The target is the colanic acid biosynthesis acetyltransferase WcaF from Bacteroides.

Target sequence: MNKTDLSKYPVGEWASNVSVVKRTLWFFLNSMFLQSSLFPMMGFKKWLLRKFGAKIGKGVFIKPSVNIKYPWNLTIGDDTWIGEGVWIDNLGKVSIGSNVCISQDSMLMCGNHNYKKSAFNLMVGEITIEDGVWVGAKCLVCPGVTLHSHAVLAVGSVASTDLETYSIYRGNPAVKIKDRIIE

Starting minibinder sequence: SAENAKDADSLEEAMDTLVDLAVESKKGGSEEEANAYAERLYDFALDLLEAEKEKVSDDEEAPKRIEEIREDFKKTFRERYGEAEFINRR

Folding the sequences together gives this model.
Amino acid sequence: MNKTDLSKYPVGEWASNVSVVKRTLWFFLNSMFLQSSLFPMMGFKKWLLRKFGAKIGKGVFIKPSVNIKYPWNLTIGDDTWIGEGVWIDNLGKVSIGSNVCISQDSMLMCGNHNYKKSAFNLMVGEITIEDGVWVGAKCLVCPGVTLHSHAVLAVGSVASTDLETYSIYRGNPAVKIKDRIIE
Amino acid sequence: SAENAKDADSLEEAMDTLVDLAVESKKGGSEEEANAYAERLYDFALDLLEAEKEKVSDDEEAPKRIEEIREDFKKTFRERYGEAEFINRR
């Protein structure tokens, strides 16, 4: 019977085009300025993210305790809200549109592991969240998923496949429960 | 070595960024808050340089380059951020 052997995990196999020094610096700054519940200066957070390669639109609102793994892999459109405790674990590209609301404690997860391999190899999938989407509190968006325009992921749900436009999804796995009607 | 030279260039760039951050933090808060953040940035910068110097201790040239970066960083930080008690501690 074959077994999982984490000692065989190929550390560094996922190649970054950004130096170790820059990644280490960002890890520190993310901890100090973004993850901190004690640092409320939103303008500075957006400036810092842009300095490290994030594309951040106008009117973006970023609450305290937000965790952004790699700003150089991040695009956020205009007037989008990132809720408290949101974790953008973006080993791959994350594209967030305009007028998106990502509610508190939700996670966008680009990384997965291949459980079929003894070395537990890393797998990376991009995430796209189109304009007008609402990600409810405490949701998980899985690697490779697209949330199409104005989709809603209900609180506590796990999106493991794409969500259709103007549709409300709920559960784990999240399934469509009705159309979204905006008056 | 070529790898150590590239790492030193990356360190120099990181040090410049840390100075920029300390200066930028003065714009958004009280002097007391700014000094607290600047001290953390200053300490981190010196800790990073010391750690990287230890990694390359067997190279003939790299430790000397890192010491130059350290001295330039301290000078630039003092010039651009200003005097503060924490700068004189290290």

All structures and effects on binding described here are computed predictions, not measurements.

The first mutant changes binder Arg40 to Phe and Phe44 to Ile, and it ranks lower than the starting design, which remains the incumbent. Both positions lie in helix 2, where Arg40 rests against target Met32 and Phe44 against target Leu25 and Phe28. The mutant cannot be placed reliably on the target, so its contacts are unknown. Ile may cover less of this nonpolar patch than a broad ring does, but either mutation could be responsible.

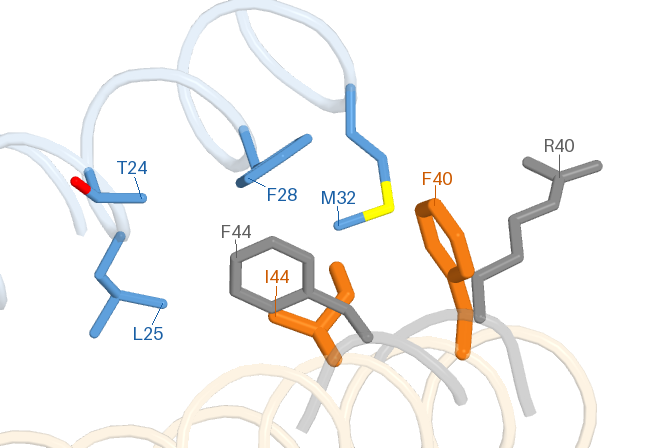
Binder Arg40 to Phe and Phe44 to Ile, with old side chains gray, new ones orange, and target Thr24, Leu25, Phe28 and Met32 blue. The close-ups each come from a single predicted structure, whose polar contacts are dashed; some don't hold up in repeat predictions, and the text doesn't count them.

Changing binder Phe44 to Arg, with nothing else altered, also gives a lower rank. The ring that lay against target Leu25 and Phe28 is gone, and no dependable binding pose emerges. A flexible, charged side chain is probably a poor partner for these residues, since burying a charge strips it of water and neither neighbor can compensate.

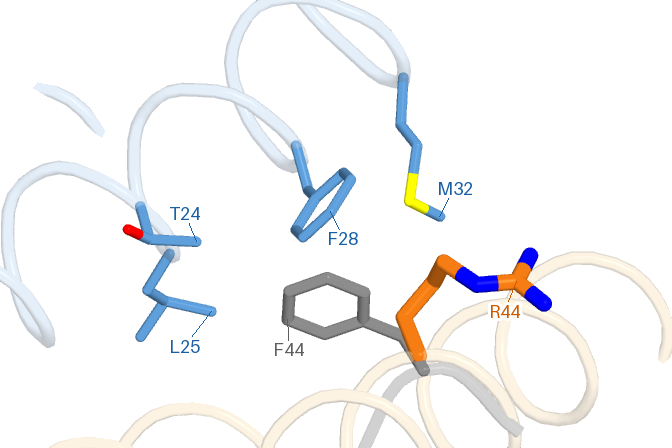
Binder Phe44 to Arg, beside target Thr24, Leu25, Phe28 and Met32.

Binder Leu11 to Phe together with Phe44 to Gln ranks below the incumbent. Leu11, in helix 1, originally only grazes target Val21, and the mutant's placement is too uncertain to tell whether Phe does more. The likelier cost is a polar amide facing target Leu25 and Phe28, although the two mutations are not tested apart.

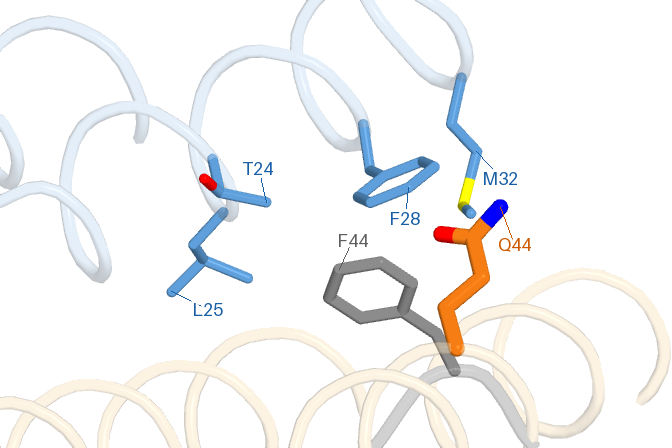
Binder Phe44 to Gln, with target Thr24, Leu25, Phe28 and Met32.

A mutant carrying binder Glu24 to Leu and Tyr37 to Ile ranks lower. In the incumbent, Glu24 of helix 1 lies along target Phe44 and Trp47, while Tyr37 of helix 2 spans target Met32, Phe33 and Phe39. The new contacts cannot be read with confidence. A short, branched Ile may lack the reach of the tyrosine ring, but losing Glu24 could matter too.

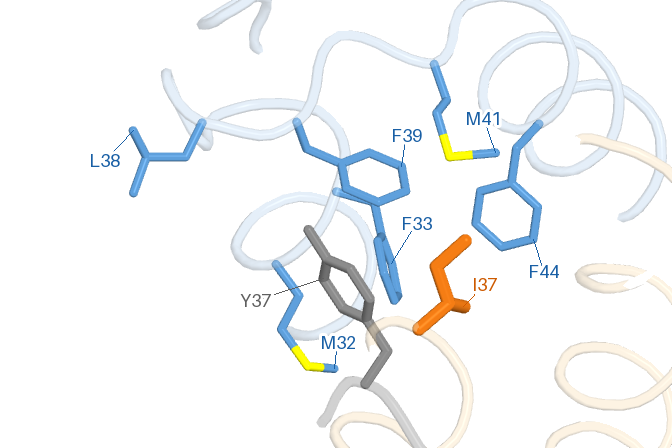
Binder Tyr37 to Ile, among target residues including Met32, Phe33 and Phe39.

With binder Ser10 to Leu and Leu21 to Lys, both in helix 1, the design ranks far lower. Ser10 originally touches target Val21, and Leu21 sits among target Leu29, Phe44, Trp47 and Leu48. The mutant has no trustworthy pose. A charge driven into that hydrophobic cluster is the more plausible cause, though extra bulk at binder position 10 may contribute.

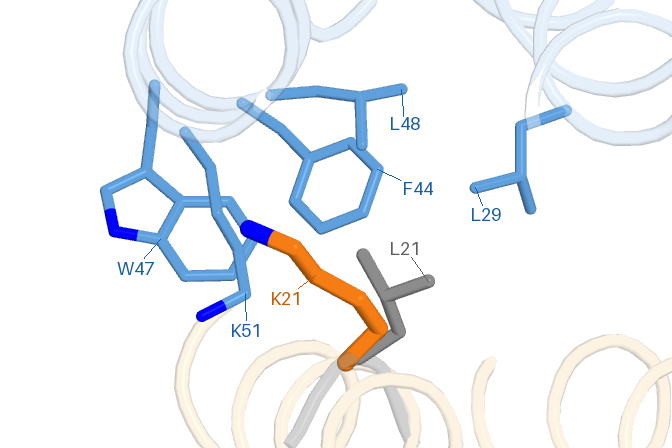
Binder Leu21 to Lys, laid onto the earlier design's pose, with target Leu29, Phe44, Trp47, Leu48 and Lys51.

The single binder mutation Ser25 to Leu ranks far higher, and this mutant becomes the incumbent. The small serine in helix 1 only brushes target Phe44, whereas leucine nestles against target Phe33, Phe39 and Phe44. It appears to fill an underused space lined by aromatic rings, shielding them from water. A small polar residue facing such a surface is a good place to try a larger aliphatic one.

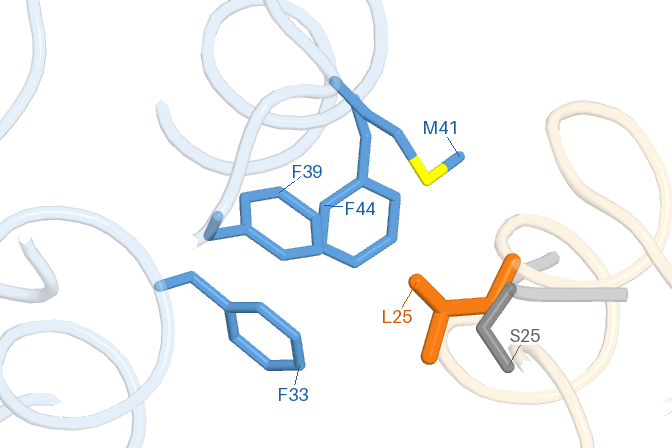
Binder Ser25 to Leu, facing target Phe33, Phe39, Met41 and Phe44.

Adding binder Asp7 to Leu and Leu18 to Ile moves the design higher, and both helix 1 mutations are carried forward. Asp7 has no lasting contact with the target, while Leu7 just reaches target Val21. Ile18 meets target Leu25, as its predecessor did. The gain could reflect a less polar interface edge or a better fit of the branched side chain, but the contacts change too little to settle it.

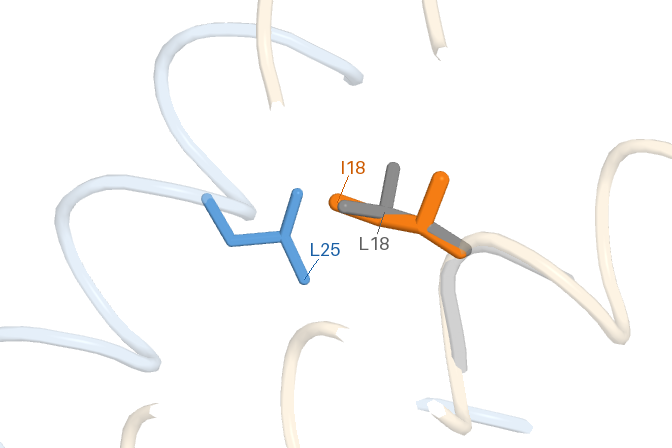
Binder Leu18 to Ile, next to target Leu25.

Binder Ser10 to Phe combined with Ile18 to Ala ranks far below the new incumbent. Phe10 keeps the contact with target Val21 and adds target Ser19, but Ala18 no longer holds onto target Leu25. Elsewhere, binder Leu41 loses target Met32. Shortening the side chain at position 18 probably leaves a gap in the packing, though the large ring at position 10 cannot be cleared of blame.

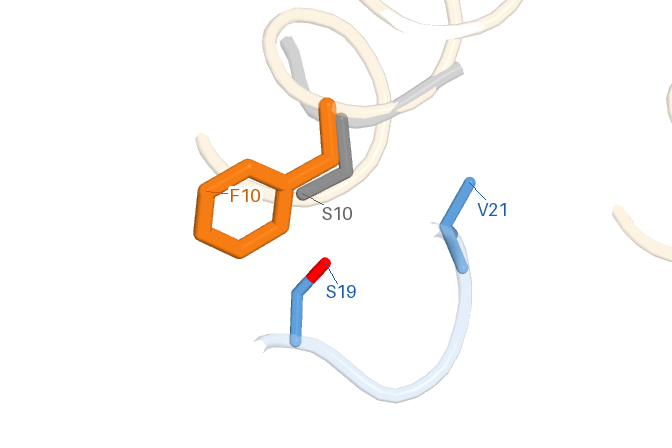
Binder Ser10 to Phe, near target Ser19 and Val21.

The mutant with binder Ser10 to Asp and Leu21 to Val ranks higher and takes over as the incumbent. Asp10 touches target Ser19 as well as Val21. Binder Val21 retains target Phe44 and Trp47 but gives up Leu29 and Leu48, and binder Thr17 loses target Lys51. A design can therefore rise while shedding contacts. Asp may suit the partly polar edge, or the smaller Val may let helix 1 settle more comfortably; neither is tested alone.

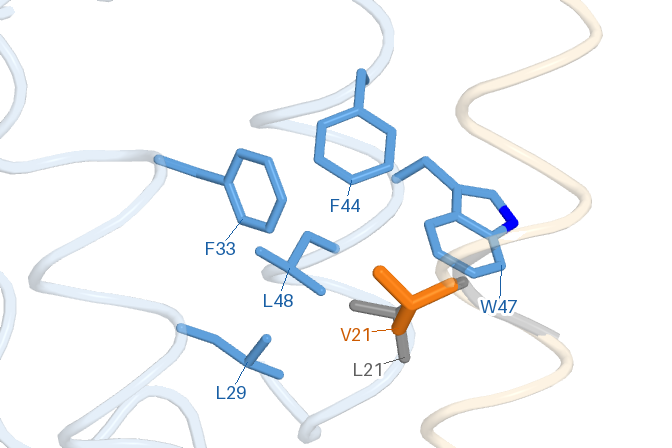
Binder Leu21 to Val, with target Leu29, Phe33, Phe44, Trp47 and Leu48.

Binder Glu83 to Asp leaves the rank about the same and is not kept. This loop position makes no steady contact with the target in either form. Shortening a side chain away from the interface while preserving its charge presumably changes little that the target could sense.

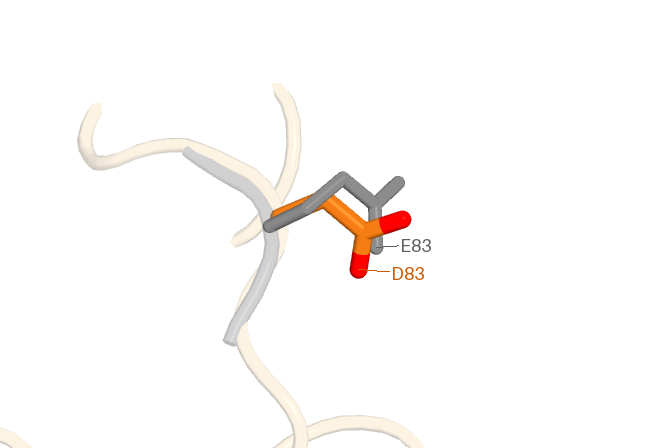
Binder Glu83 to Asp, with no target residue close enough to be drawn.

Changing binder Leu7 to Ile produces a near tie, so Leu7 stays. Either side chain only skims target Val21, suggesting that the exact branching matters little at this edge. Binder Phe44 picks up a contact with target Thr24, without an evident benefit.

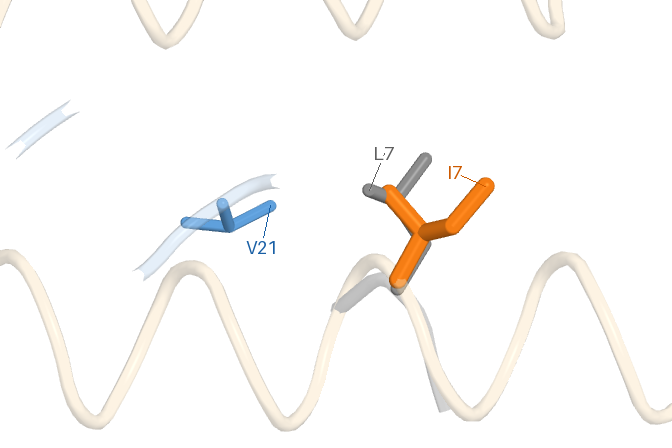
Binder Leu7 to Ile, beside target Val21.

Together, binder Val21 to Leu and Leu25 to Trp send the design far lower. Leu21 regains target Leu29 and Leu48, and binder Thr17 again reaches target Lys51. Trp25 still meets target Phe33 and Phe44 but loses Phe39. Because earlier incumbents accommodated Leu21, suspicion falls mainly on the rigid tryptophan, which may be too large for the space leucine fills. Reversing the mutation at position 21 may add to the loss.

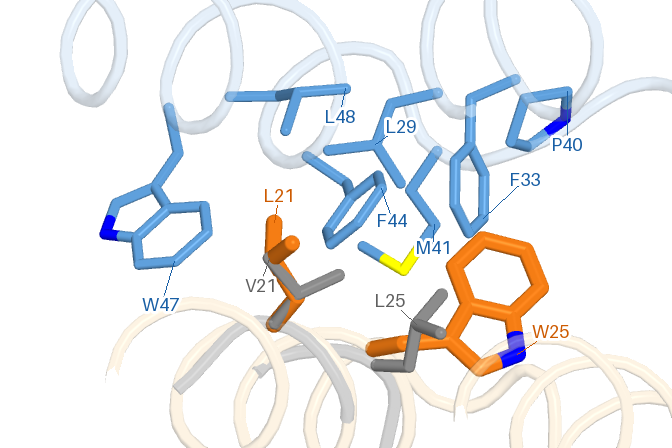
Binder Val21 to Leu and Leu25 to Trp, among target residues including Leu29, Phe33, Phe44, Trp47 and Leu48.

Binder Val19 to Ile with Pro63 to Lys ranks about level with the incumbent, and neither is adopted. The positions, in helices 1 and 3 respectively, have no persistent target contact before or after. Position 19 shows that belonging to an interface helix does not by itself put a side chain in the interface.

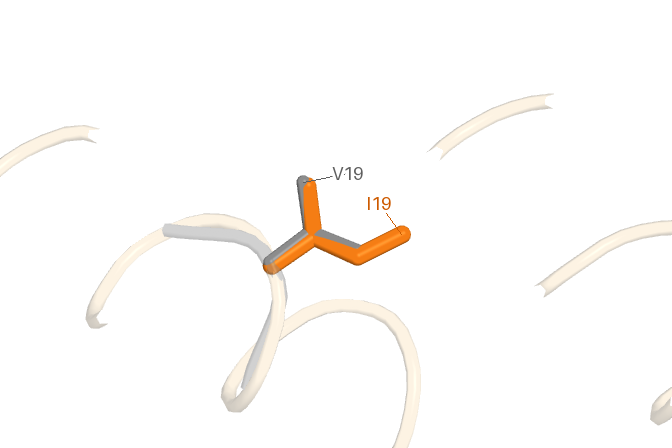
Binder Val19 to Ile, with no target residue near enough to show.

Mutating binder Leu41 to Ser and Phe44 to Leu yields a far lower rank. Leu41 presses against target Met32, whereas Ser41 makes only glancing contact with target Leu29, Met32 and Phe33. Leu44 keeps target Phe28 but trades target Leu25 for Met32, and binder Tyr37 loses its own contact with Met32. Shrinking two neighboring side chains, and making one polar, likely erodes the hydrophobic face of helix 2.

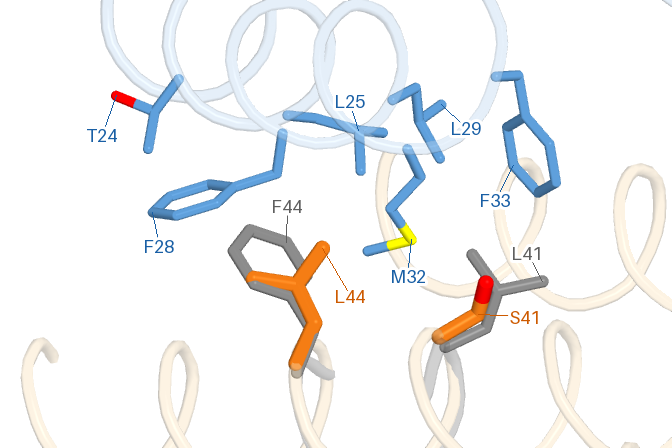
Binder Leu41 to Ser and Phe44 to Leu, opposite target Thr24, Leu25, Phe28, Leu29, Met32 and Phe33.

Binder Thr17 to Ile plus Lys75 to Glu makes little difference to the rank, and the incumbent stands. Ile17, in helix 1, preserves the contacts with target Leu25 and Phe52 and adds target Lys51. Position 75, in helix 3, does not engage the target with either charge. The added contact brings no apparent advantage in this pairing.

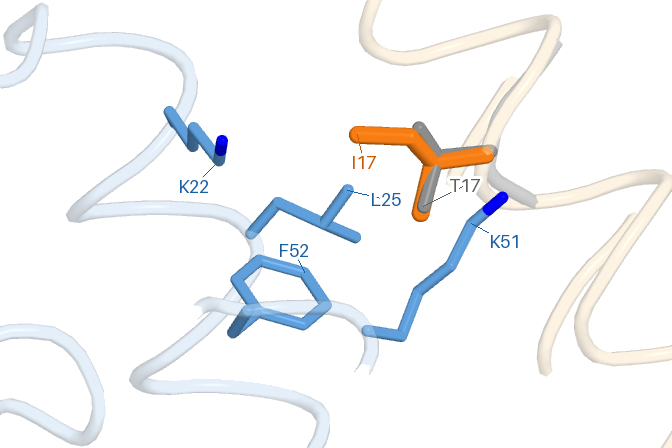
Binder Thr17 to Ile, with target Lys22, Leu25, Lys51 and Phe52.

After binder Glu52 to Asn and Arg89 to Ser, the rank is essentially unchanged, and both mutations are set aside. These sites in helices 2 and 4 lack steady target contacts in both designs, which probably explains their tolerance. Binder Phe44 again gains target Thr24, and again no rise accompanies it.

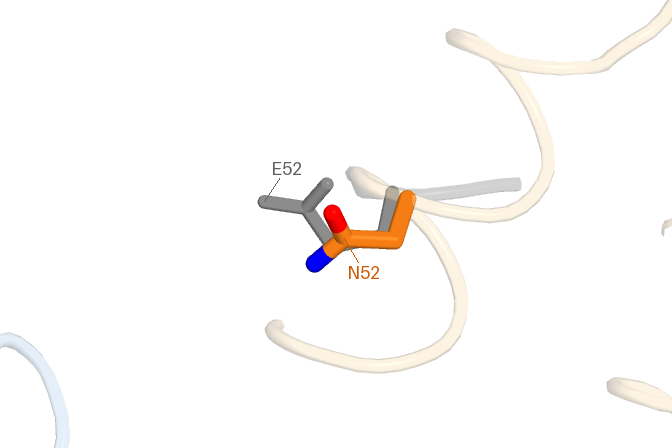
Binder Glu52 to Asn, with no target residue within drawing distance.

On its own, binder Arg40 to Trp ranks lower. Trp40 keeps the arginine's contact with target Met32 and adds target Phe28, but neighboring binder Leu41 loses Met32. The bulky ring may win its new contact by disturbing packing that is worth more. The earlier mutant containing Phe40 fits this reading, though it also altered binder Phe44.

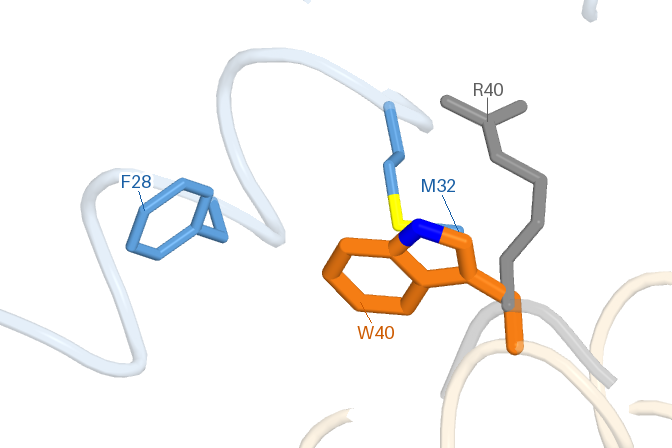
Binder Arg40 to Trp, alongside target Phe28 and Met32.

Pairing binder Thr17 to Ile with Asn35 to Asp ranks roughly even with the incumbent, which is retained. Ile17 once more adds target Lys51 to its contacts with Leu25 and Phe52, while position 35 in helix 2 stays out of steady contact. Similar results with different partner mutations suggest that Thr and Ile serve about equally well at position 17.

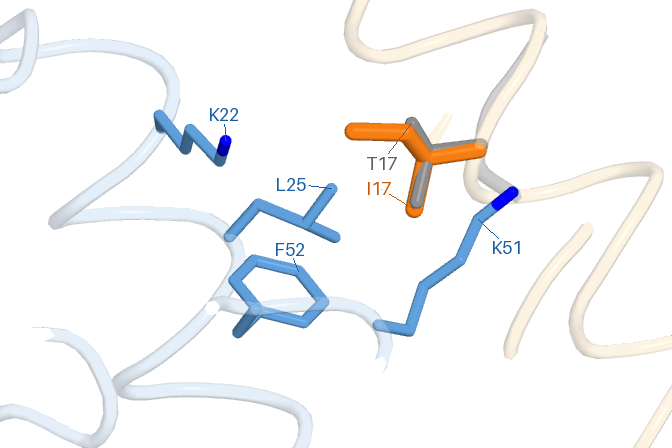
Binder Thr17 to Ile, near target Lys22, Leu25, Lys51 and Phe52.

The best design overall carries Asp7 to Leu, Ser10 to Asp, Leu18 to Ile, Leu21 to Val and Ser25 to Leu. It ranks far higher than the starting design, and its interface is predicted with confidence.

Final minibinder sequence: SAENAKLADDLEEAMDTIVDVAVELKKGGSEEEANAYAERLYDFALDLLEAEKEKVSDDEEAPKRIEEIREDFKKTFRERYGEAEFINRR

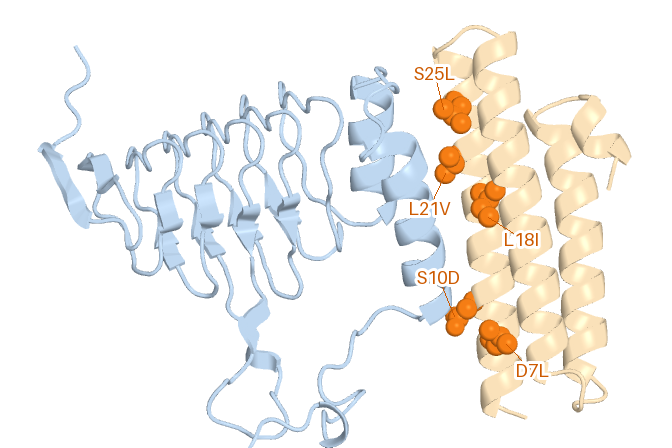
The whole final complex, with the target pale blue, the binder pale orange and side chains that differ from the start as orange spheres.

Against this target, the predictions favor two binder helices that cover a largely hydrophobic surface with side chains of well-matched size. The clearest preference in helix 1 is Leu at position 25, against target Phe33, Phe39 and Phe44. The favored design also has Ile18 against target Leu25, Val21 against target Phe44 and Trp47, and Leu7, Asp10 and Leu11 around target Val21, although the mutations at binder positions 7, 10, 18 and 21 are supported only in pairs. Binder position 17 accepts Thr or Ile against target Leu25 and Phe52. Charged residues have a place too: binder Asp20 forms a modelled salt bridge with target Lys51, never varied here, and binder Glu24 lies against target Phe44 and Trp47.

In helix 2, the predictions favor keeping aromatic Tyr37 over target Met32, Phe33 and Phe39, Arg40 and Leu41 on target Met32, and aromatic Phe44 on target Leu25 and Phe28. Every mutant that alters one of these binder residues ranks lower.

The rankings argue directly against Arg at binder position 44 and Trp at 40. From paired mutations, they also caution against charge at 21, a very large ring at 25, and small side chains at 18 or 41. Changes away from the interface do little, and extra contacts alone do not imply stronger predicted binding. What the predictions reward most is filling open hydrophobic space while preserving the packing around it.